Nanobody variants against a YCII-related domain-containing protein

The target was a YCII-related domain-containing protein from Nocardiaceae.

Target sequence: MFVISSTYTRPLERGETVVTEHLAFLDQCYDAGRFIASGPRHPFTGGLIIARGDDENEVRALMGNDPMVREGVAHYDYLHFHPSRAVHPDLVES

Starting nanobody, numbered sequentially along the chain: QVQLVESGGGLVQAGGSLRLSCAASGNVLWIFMGGWYRQTPGSQRELVATINGFETNYAGNTNYVDSVKGRFTISGDNAKNTVYLQMSSLKPEDTAVYYCNLGVYLSGKLGGGDYWGQGTQVTVSS

Co-folded model of the target and the binder:
Amino acid sequence: MFVISSTYTRPLERGETVVTEHLAFLDQCYDAGRFIASGPRHPFTGGLIIARGDDENEVRALMGNDPMVREGVAHYDYLHFHPSRAVHPDLVES
Amino acid sequence: QVQLVESGGGLVQAGGSLRLSCAASGNVLWIFMGGWYRQTPGSQRELVATINGFETNYAGNTNYVDSVKGRFTISGDNAKNTVYLQMSSLKPEDTAVYYCNLGVYLSGKLGGGDYWGQGTQVTVSS
């Protein structure tokens, strides 16, 4: 499982569609069962995503489809972890 | 330069309704979270309701303090850069100054900010 930390790398202006496209990308990932949770970080310089996956290269390839990455708006950092406790048993690795 | 303008407060009889509005102006790109807080003299500011993740195709996740559940409804409208609190079945204990708090992404700046309104008085008479 991965903690994915985003950091904004350039400002956005009104009229850019990248935010709407990014939200659609998130919806697709949630619908596919790839993401567990996400939201803004505090301070508001980026966000955080909790994602399923065992292979960092595969998770990086998935996130490469994010319009925020393609448009150079955000940079993603990846932390791989192995859940041993969770509120939902399906999140614990066997 | 983000400014929040709260409106819709005032005097109302118990059992009545009010709708608070919190409109953001300035270099706001979109609102990603909102909340309403209330405070009486001599007390700490109390959380009333929050909304997160509301966008064009998503109504957002809401949370309420137990004392207002079923009576108050928080909502957001990014087309108007506004967060609302619909208050129904008002009680004298709802009397307070109500403050909005908005998290917004900024146009022309890197990232976002967290902003507070100046407060609007709600007075519920018995």

Every structure and binding outcome described here was predicted by computation, and none was measured.

The first variant carried Leu29Val in CDR1 and Gly112Asp in CDR3, and was predicted to bind much more weakly than the starting design, which remained the baseline. Leu29 had rested against target Leu12, and Gly112 had formed a backbone-to-backbone hydrogen bond with target Phe44. The variant could not be placed reliably on the target, so the effects of shortening one side chain and adding another could not be separated.

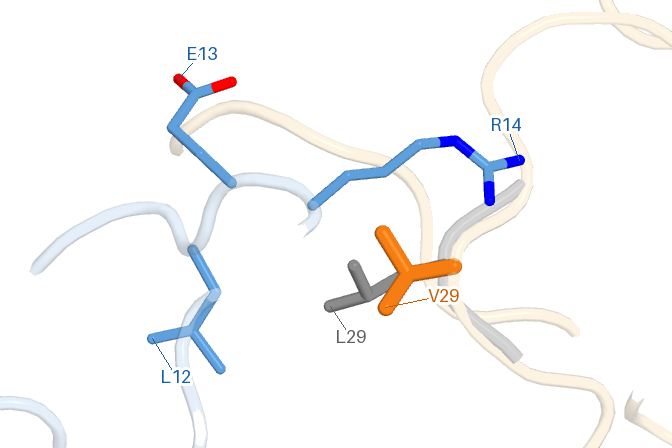
Leu29Val overlaid on the baseline pose, with the old side chain in gray, the new one in orange and target Leu12, Glu13 and Arg14 in blue. These views use one predicted model apiece and draw its polar contacts as dashes; a bond that most other predictions lack is treated as absent in the text.

Ser107Asp with Gly112Ile, both in CDR3, was expected to reduce affinity sharply. Ser107 had hydrogen-bonded to the backbone of target Arg14, and no dependable binding geometry emerged after the change. A branched isoleucine may have hindered the close backbone approach to target Phe44, although the new aspartate could also have been responsible.

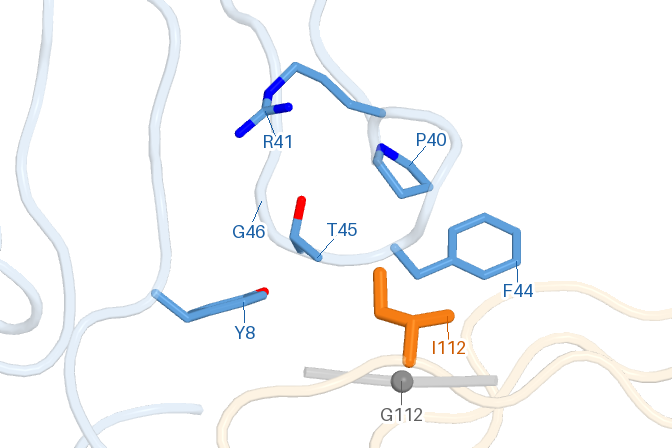
Gly112Ile overlaid on the baseline pose near target Tyr8, Pro40, Phe44 and Thr45.

Combining Gly26Ser in CDR1 with Leu110Trp in CDR3 gave what was expected to be a much weaker binder. Gly26 had only grazed target Arg14, whereas Leu110 had lain along target Tyr8, Thr9, Arg10 and Pro11. Tryptophan might have been too bulky for that surface, but the uncertain pose and the second mutation left this open.

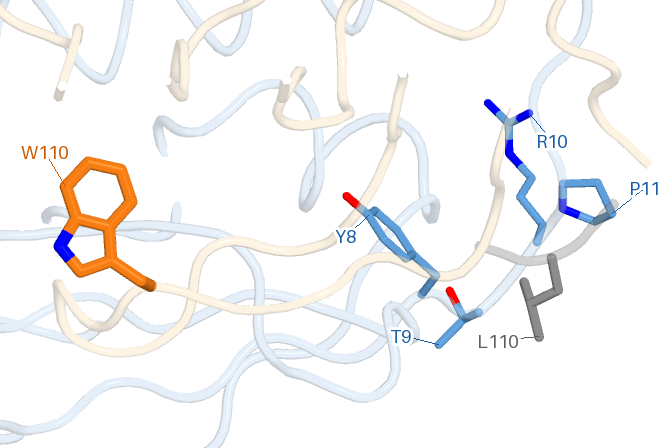
Leu110Trp superimposed on the baseline pose beside target Tyr8 through Pro11.

Leu110Gly alone was predicted to bind more weakly. It removed the side chain that had covered target Tyr8 through Pro11, and the complex had no well-defined arrangement. Lost nonpolar contact and a more flexible loop were both plausible causes.

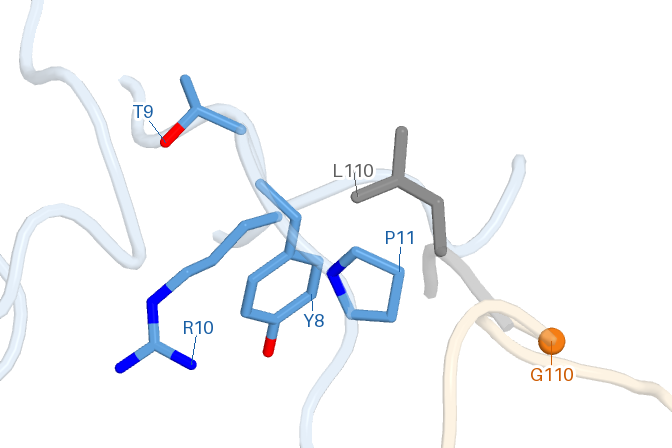
Leu110Gly overlaid on the baseline pose beside target Tyr8 through Pro11.

Phe32Gln in CDR1 and Asp114Ser in CDR3 were together expected to leave affinity about unchanged, and were not kept. Glutamine still lay against target Pro40 and Phe44, suggesting that this contact did not require a ring. Serine only brushed target His42 and Phe44, where aspartate had leaned on Phe44. Binder Tyr105 gained contact with target Phe44, while binder Ser107 lost its hydrogen bond to target Arg14.

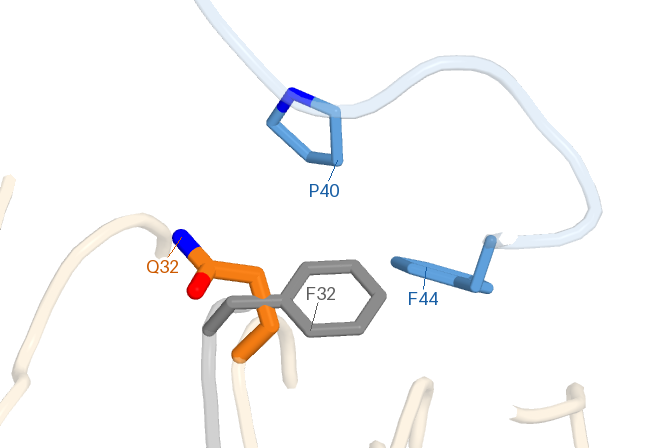
Phe32Gln with target Pro40 and Phe44.

The CDR1 mutation Trp30His was expected to enhance affinity, and this variant became the baseline. Tryptophan had sat against target Val19, while the smaller histidine just reached target Leu23. In CDR2, Thr56 gained a hydrogen bond to target Asp27, and Tyr58 settled against target Asp27 and Tyr30. The smaller ring perhaps let CDR2 engage this helical surface, outweighing the loss of the binder's Glu55 contact with target Leu23 and Ser107 bond to target Arg14.

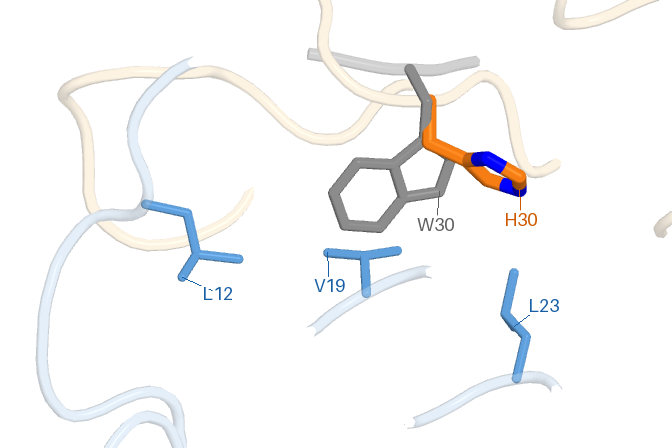
Trp30His with target Leu12, Val19 and Leu23.

On the His30 baseline, the variant with Met33Ala in CDR1 and Leu110Gln was predicted to bind far more weakly. Met33 had contacted target Phe44, so the pair trimmed one hydrophobic contact residue and made another, beside target Tyr8, polar. No trustworthy pose was found, and neither mutation could be singled out.

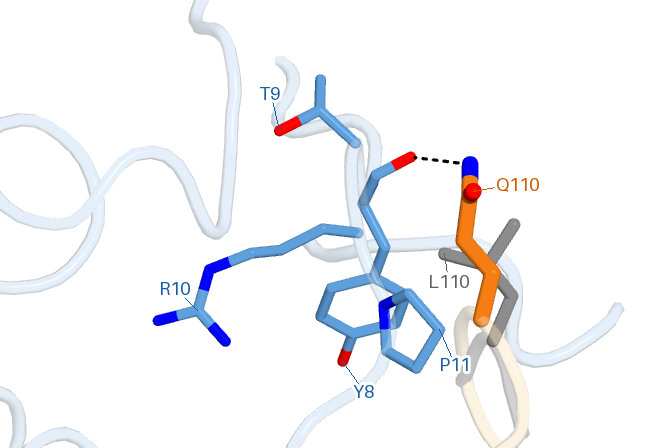
Leu110Gln with target Tyr8, Thr9, Arg10 and Pro11.

Leu110Gly was then tried alone on this baseline and was expected to reduce affinity greatly. Without the leucine along target Tyr8 through Pro11, the nanobody again lacked a convincing placement. The added CDR2 contacts apparently could not make up for it.

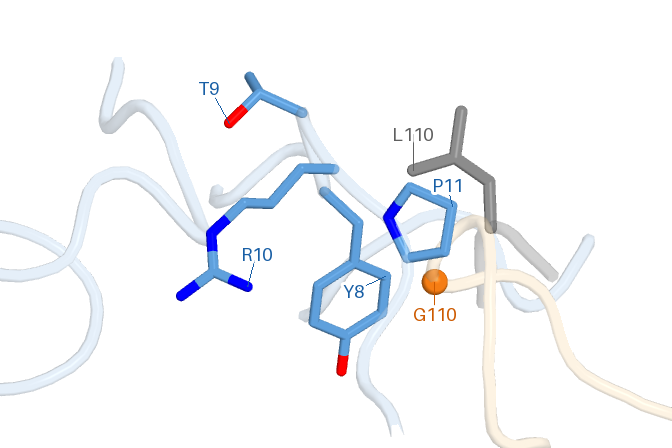
Leu110Gly superimposed on the His30 baseline pose near target Tyr8 through Pro11.

Asn27Asp in CDR1 with Gly108Leu in CDR3 was expected to make a much weaker binder. Asn27 had lightly touched target Arg14, and the backbone of Gly108 had hydrogen-bonded to that of target Leu12. Aspartate can pair with arginine, but the pose was too uncertain to show this. Leucine may have disfavored a loop shape available to glycine, though it was not tested alone.

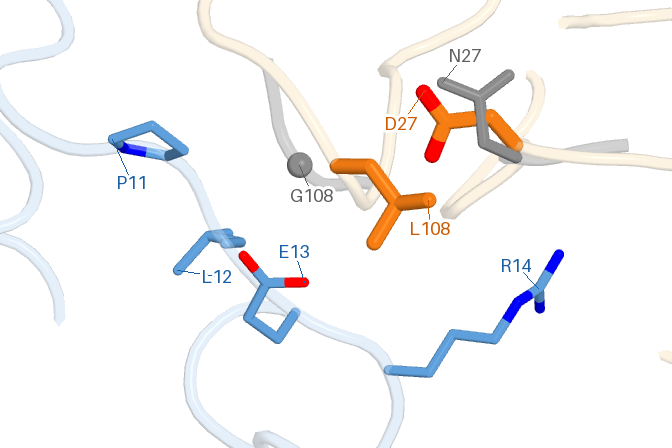
Gly108Leu and Asn27Asp overlaid on the baseline pose near target Pro11 through Arg14.

The variant with Thr56Ser in CDR2 and Gly113Tyr in CDR3 was predicted to bind more tightly, and both mutations were carried forward. Serine kept the hydrogen bond to target Asp27, and tyrosine, like glycine, only skimmed target Phe44, so the local contacts did not explain the gain. Elsewhere, binder Leu29 and Glu55 reached target Glu13 and Thr20, respectively, and the backbone of binder Asn57 bonded to target Asp27. Binder Gly26 lost a backbone hydrogen bond to target Arg14, and binder Tyr58 let go of target Asp31.

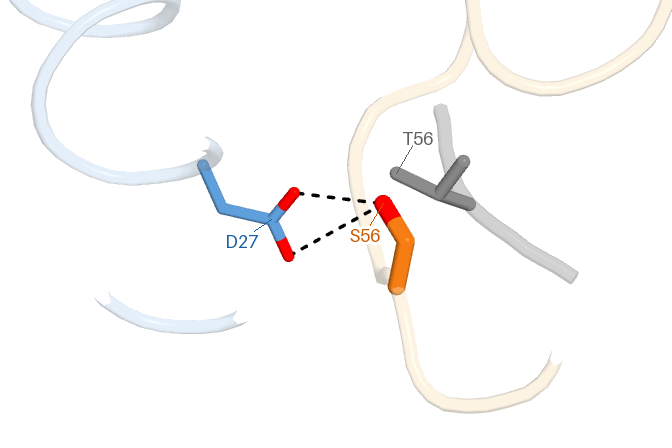
Thr56Ser with target Asp27.

Leu29Tyr and Phe32Gly, both in CDR1, were expected to reduce affinity substantially. Tyrosine retained leucine's contacts with target Leu12, Glu13 and Arg14 and added Val19, but glycine gave up target Pro40 and Phe44. CDR2 also lost its hold on target Thr20 and its hydrogen bonds to Asp27. New bonds from binder Ser107 to target Glu13 and Arg14 evidently did not compensate.

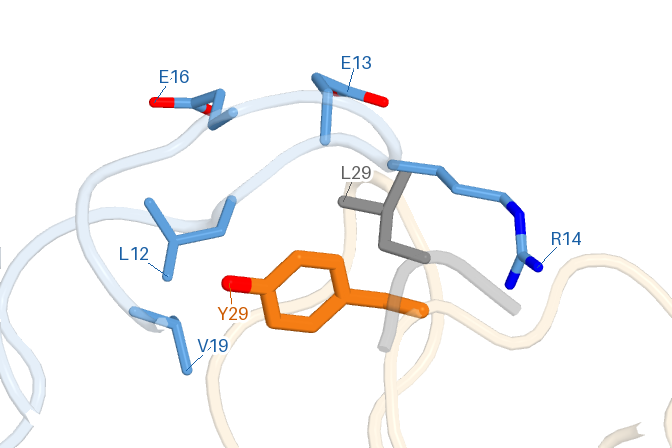
Leu29Tyr with target Leu12, Glu13, Arg14 and Val19.

The reversion His30Trp, paired with Lys109Glu in CDR3, was predicted to bind much more weakly. Either ring at position 30 contacted target Val19, and residue 109 stayed at the fringe near target Pro11. Small shifts went both ways: binder Val28 gained a backbone hydrogen bond to target Arg14, for example, while binder Tyr105 lost target Leu12. These did not clearly account for so large a change.

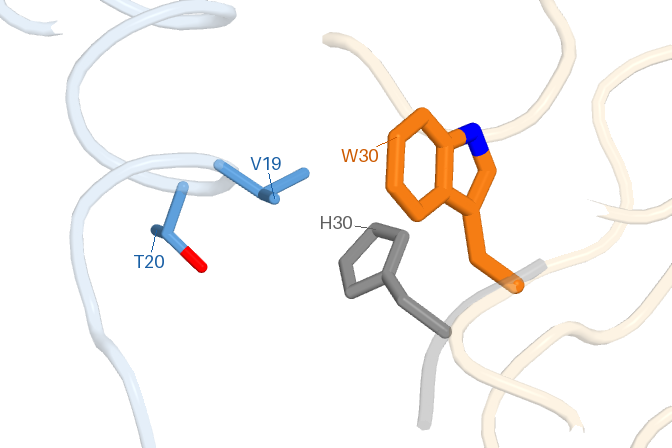
His30Trp with target Val19 and Thr20.

With Glu55Leu in CDR2 and Gly111Asn in CDR3, the nanobody was expected to be a weaker binder. Residue 55 moved from target Thr20 to Leu23, and Asn111 met target Thr45, where glycine had faintly touched target Tyr8 and Phe44. Binder Ser56 and Asn57 lost their hydrogen bonds to target Asp27, which may have cost more than the new contacts supplied.

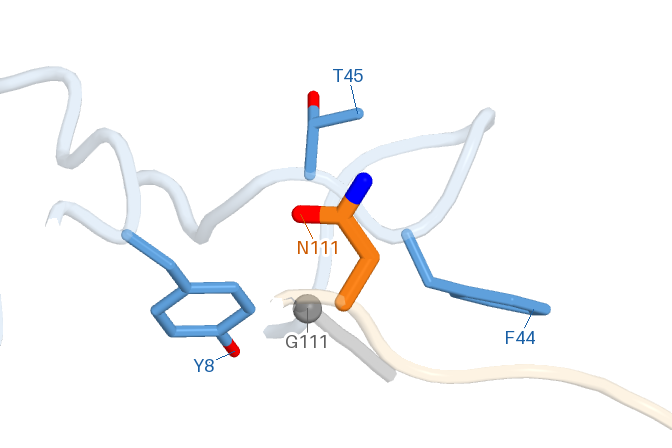
Gly111Asn with target Tyr8, Phe44 and Thr45.

Leu29Gly with Tyr58Leu was predicted to bind far more weakly. Leu29 had spanned target Leu12 through Arg14, and Tyr58 had lain against target Tyr30. Neither replacement kept a consistent contact, suggesting that CDR1 and CDR2 had both lost useful reach, in unknown proportions.

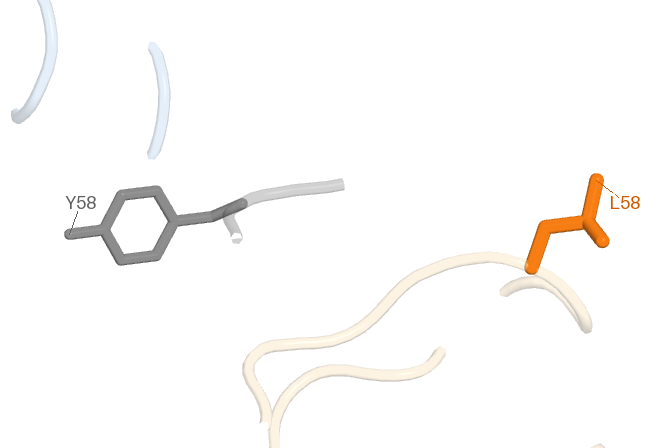
Tyr58Leu with the baseline binder overlaid on the new pose and no target residue near enough to draw.

Lys109Glu by itself was expected to reduce affinity greatly. Lysine had grazed target Pro11, and glutamate grazed Pro11 and Leu12. Binder Leu29, His30 and Glu55 lost their respective contacts with target Glu13, Val19 and Thr20, while binder Val28 and Tyr58 gained hydrogen bonds. The charge reversal may have acted indirectly, and its effect meant that the earlier pairing with His30Trp was no clear evidence against tryptophan.

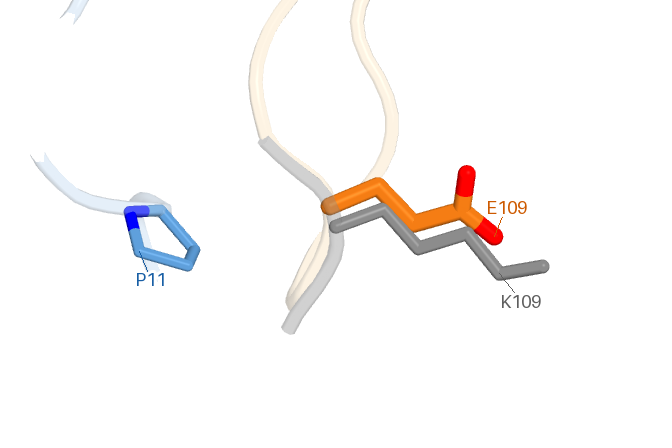
Lys109Glu with target Pro11.

The adjacent CDR3 mutations Gly112Ala and Tyr113Trp yielded what was expected to be a much weaker binder. Alanine touched target Tyr8 and Phe44 but lacked glycine's backbone hydrogen bond to Phe44, while residue 113 remained peripheral. The missing bond was a plausible cause, in keeping with the other Gly112 replacements, although each came with a second mutation.

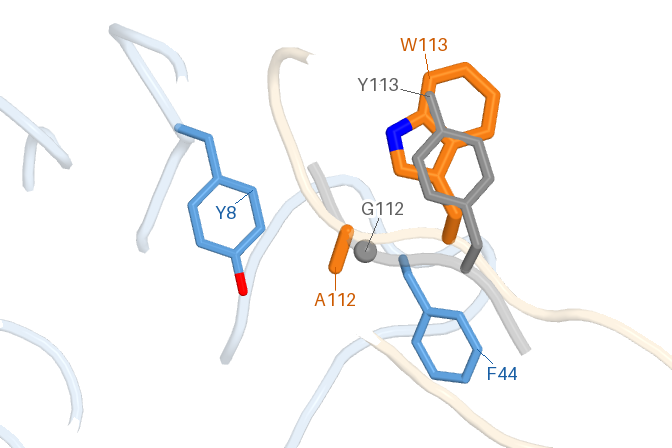
Gly112Ala and Tyr113Trp with target Tyr8 and Phe44.

Tyr105Leu with Lys109Glu, both in CDR3, was predicted to bind more tightly and became the baseline. Tyr105 had hydrogen-bonded to target Tyr8 and contacted Tyr8, Leu12 and Val19, whereas leucine kept only the nonpolar contact with Tyr8. Glu109 stayed marginal. Binder Tyr58 regained target Asp31 and binder Ser107 met target Glu13, although binder Leu29, Glu55 and Asn57 lost contacts. Since Lys109Glu alone had been unfavorable on the same baseline, the gain pointed to Leu105, at least alongside Glu109. The smaller side chain perhaps let the loops settle differently.

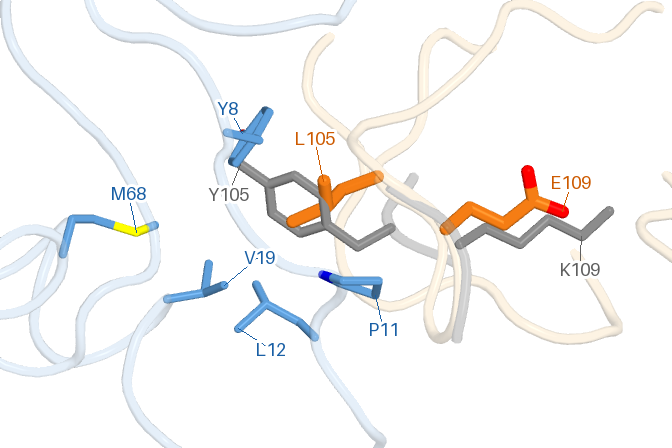
Tyr105Leu and Lys109Glu with target Tyr8, Pro11, Leu12 and Val19.

His30Phe and Phe32Trp in CDR1 were together expected to reduce affinity. Phe30 added target Leu23 to the existing Val19 contact, while Trp32 kept target Pro40 but exchanged Phe44 for Val19. Binder Asp114 lost a hydrogen bond to target His42, so the larger rings may have favored the target's helix at the expense of its His42 and Phe44 loop.

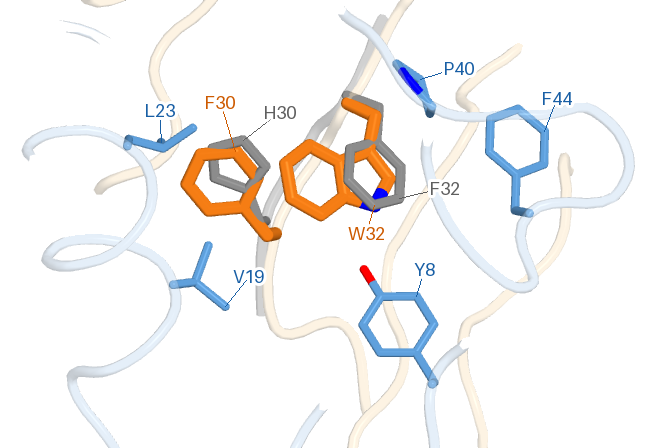
Phe32Trp and His30Phe with target Val19, Leu23, Pro40 and Phe44.

The CDR3 variant Asp114Phe was predicted to bind much more weakly. Aspartate had hydrogen-bonded to target His42 and rested against Phe44. Phenylalanine contacted both, plus target Pro40, but could not make that bond. Binder Phe32 shifted from target Pro40 toward Val19 and Leu23, and binder Met33 lost target Phe44. Because serine had been tolerated here in an earlier pair, displacement of these neighbors by the ring may have mattered more than the lost charge.

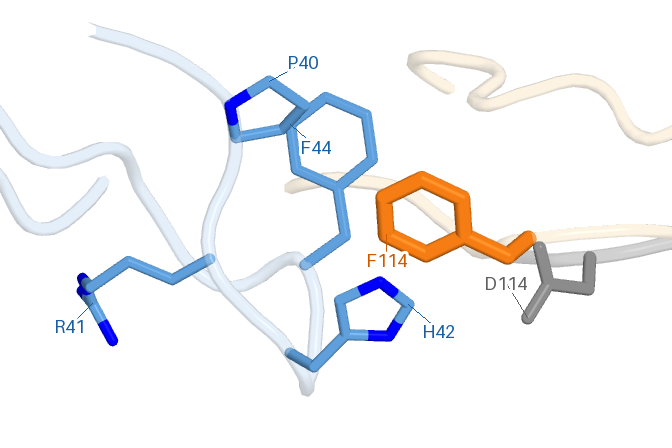
Asp114Phe with target Pro40, Arg41, His42 and Phe44.

The best design overall carried Trp30His, Thr56Ser, Tyr105Leu, Lys109Glu and Gly113Tyr, and was expected to be a much stronger binder than the starting nanobody, with a confidently modelled interface.

Final sequence: QVQLVESGGGLVQAGGSLRLSCAASGNVLHIFMGGWYRQTPGSQRELVATINGFESNYAGNTNYVDSVKGRFTISGDNAKNTVYLQMSSLKPEDTAVYYCNLGVLLSGELGGYDYWGQGTQVTVSS

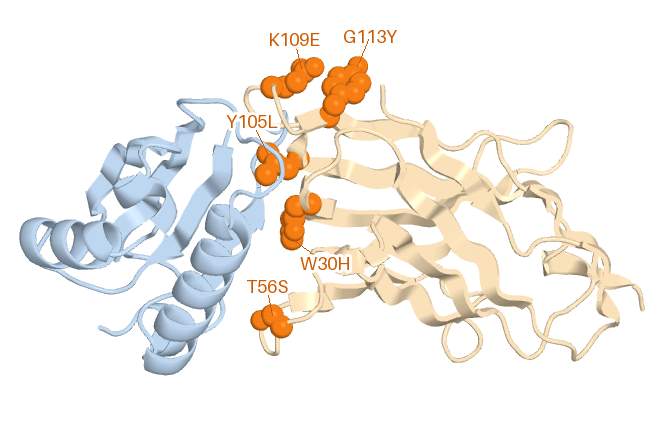
The final complex, with the target in pale blue, the binder in pale orange and side chains that differ from the start as orange spheres.

The predictions favored a binder that combined moderately sized hydrophobic side chains with close backbone pairing. In CDR3, the clearest preference was leucine at 110, along target Tyr8 through Pro11. Leucine at 105 suited target Tyr8 when Glu109 was present. Glycines at 108 and 112 bonded to the backbones of target Leu12 and Phe44 and appeared worth keeping, though the evidence came from paired mutations. A small polar residue suited position 114, where aspartate bonded to target His42.

In CDR1, the favored arrangement had Leu29 against target Leu12 and Arg14, the backbones of Gly26 and Val28 bonded to target Arg14, and a compact histidine at 30 beside target Val19. Binder Phe32 and Met33 covered the target's Pro40 and Phe44 patch, with glutamine tolerated at 32 in one pair. In CDR2, the models favored a small hydroxyl side chain at 56 for target Asp27, and tyrosine at 58 for target Asp27, Tyr30 and Asp31.

The predictions argued against replacing binder Leu110 or the glycines at 108 and 112, cutting contact residues down to glycine, and introducing Glu109 while Tyr105 remained. They also disfavored phenylalanine at 114 and larger rings at 30 and 32 together, which made new contacts but displaced existing ones around target Pro40, His42 and Phe44.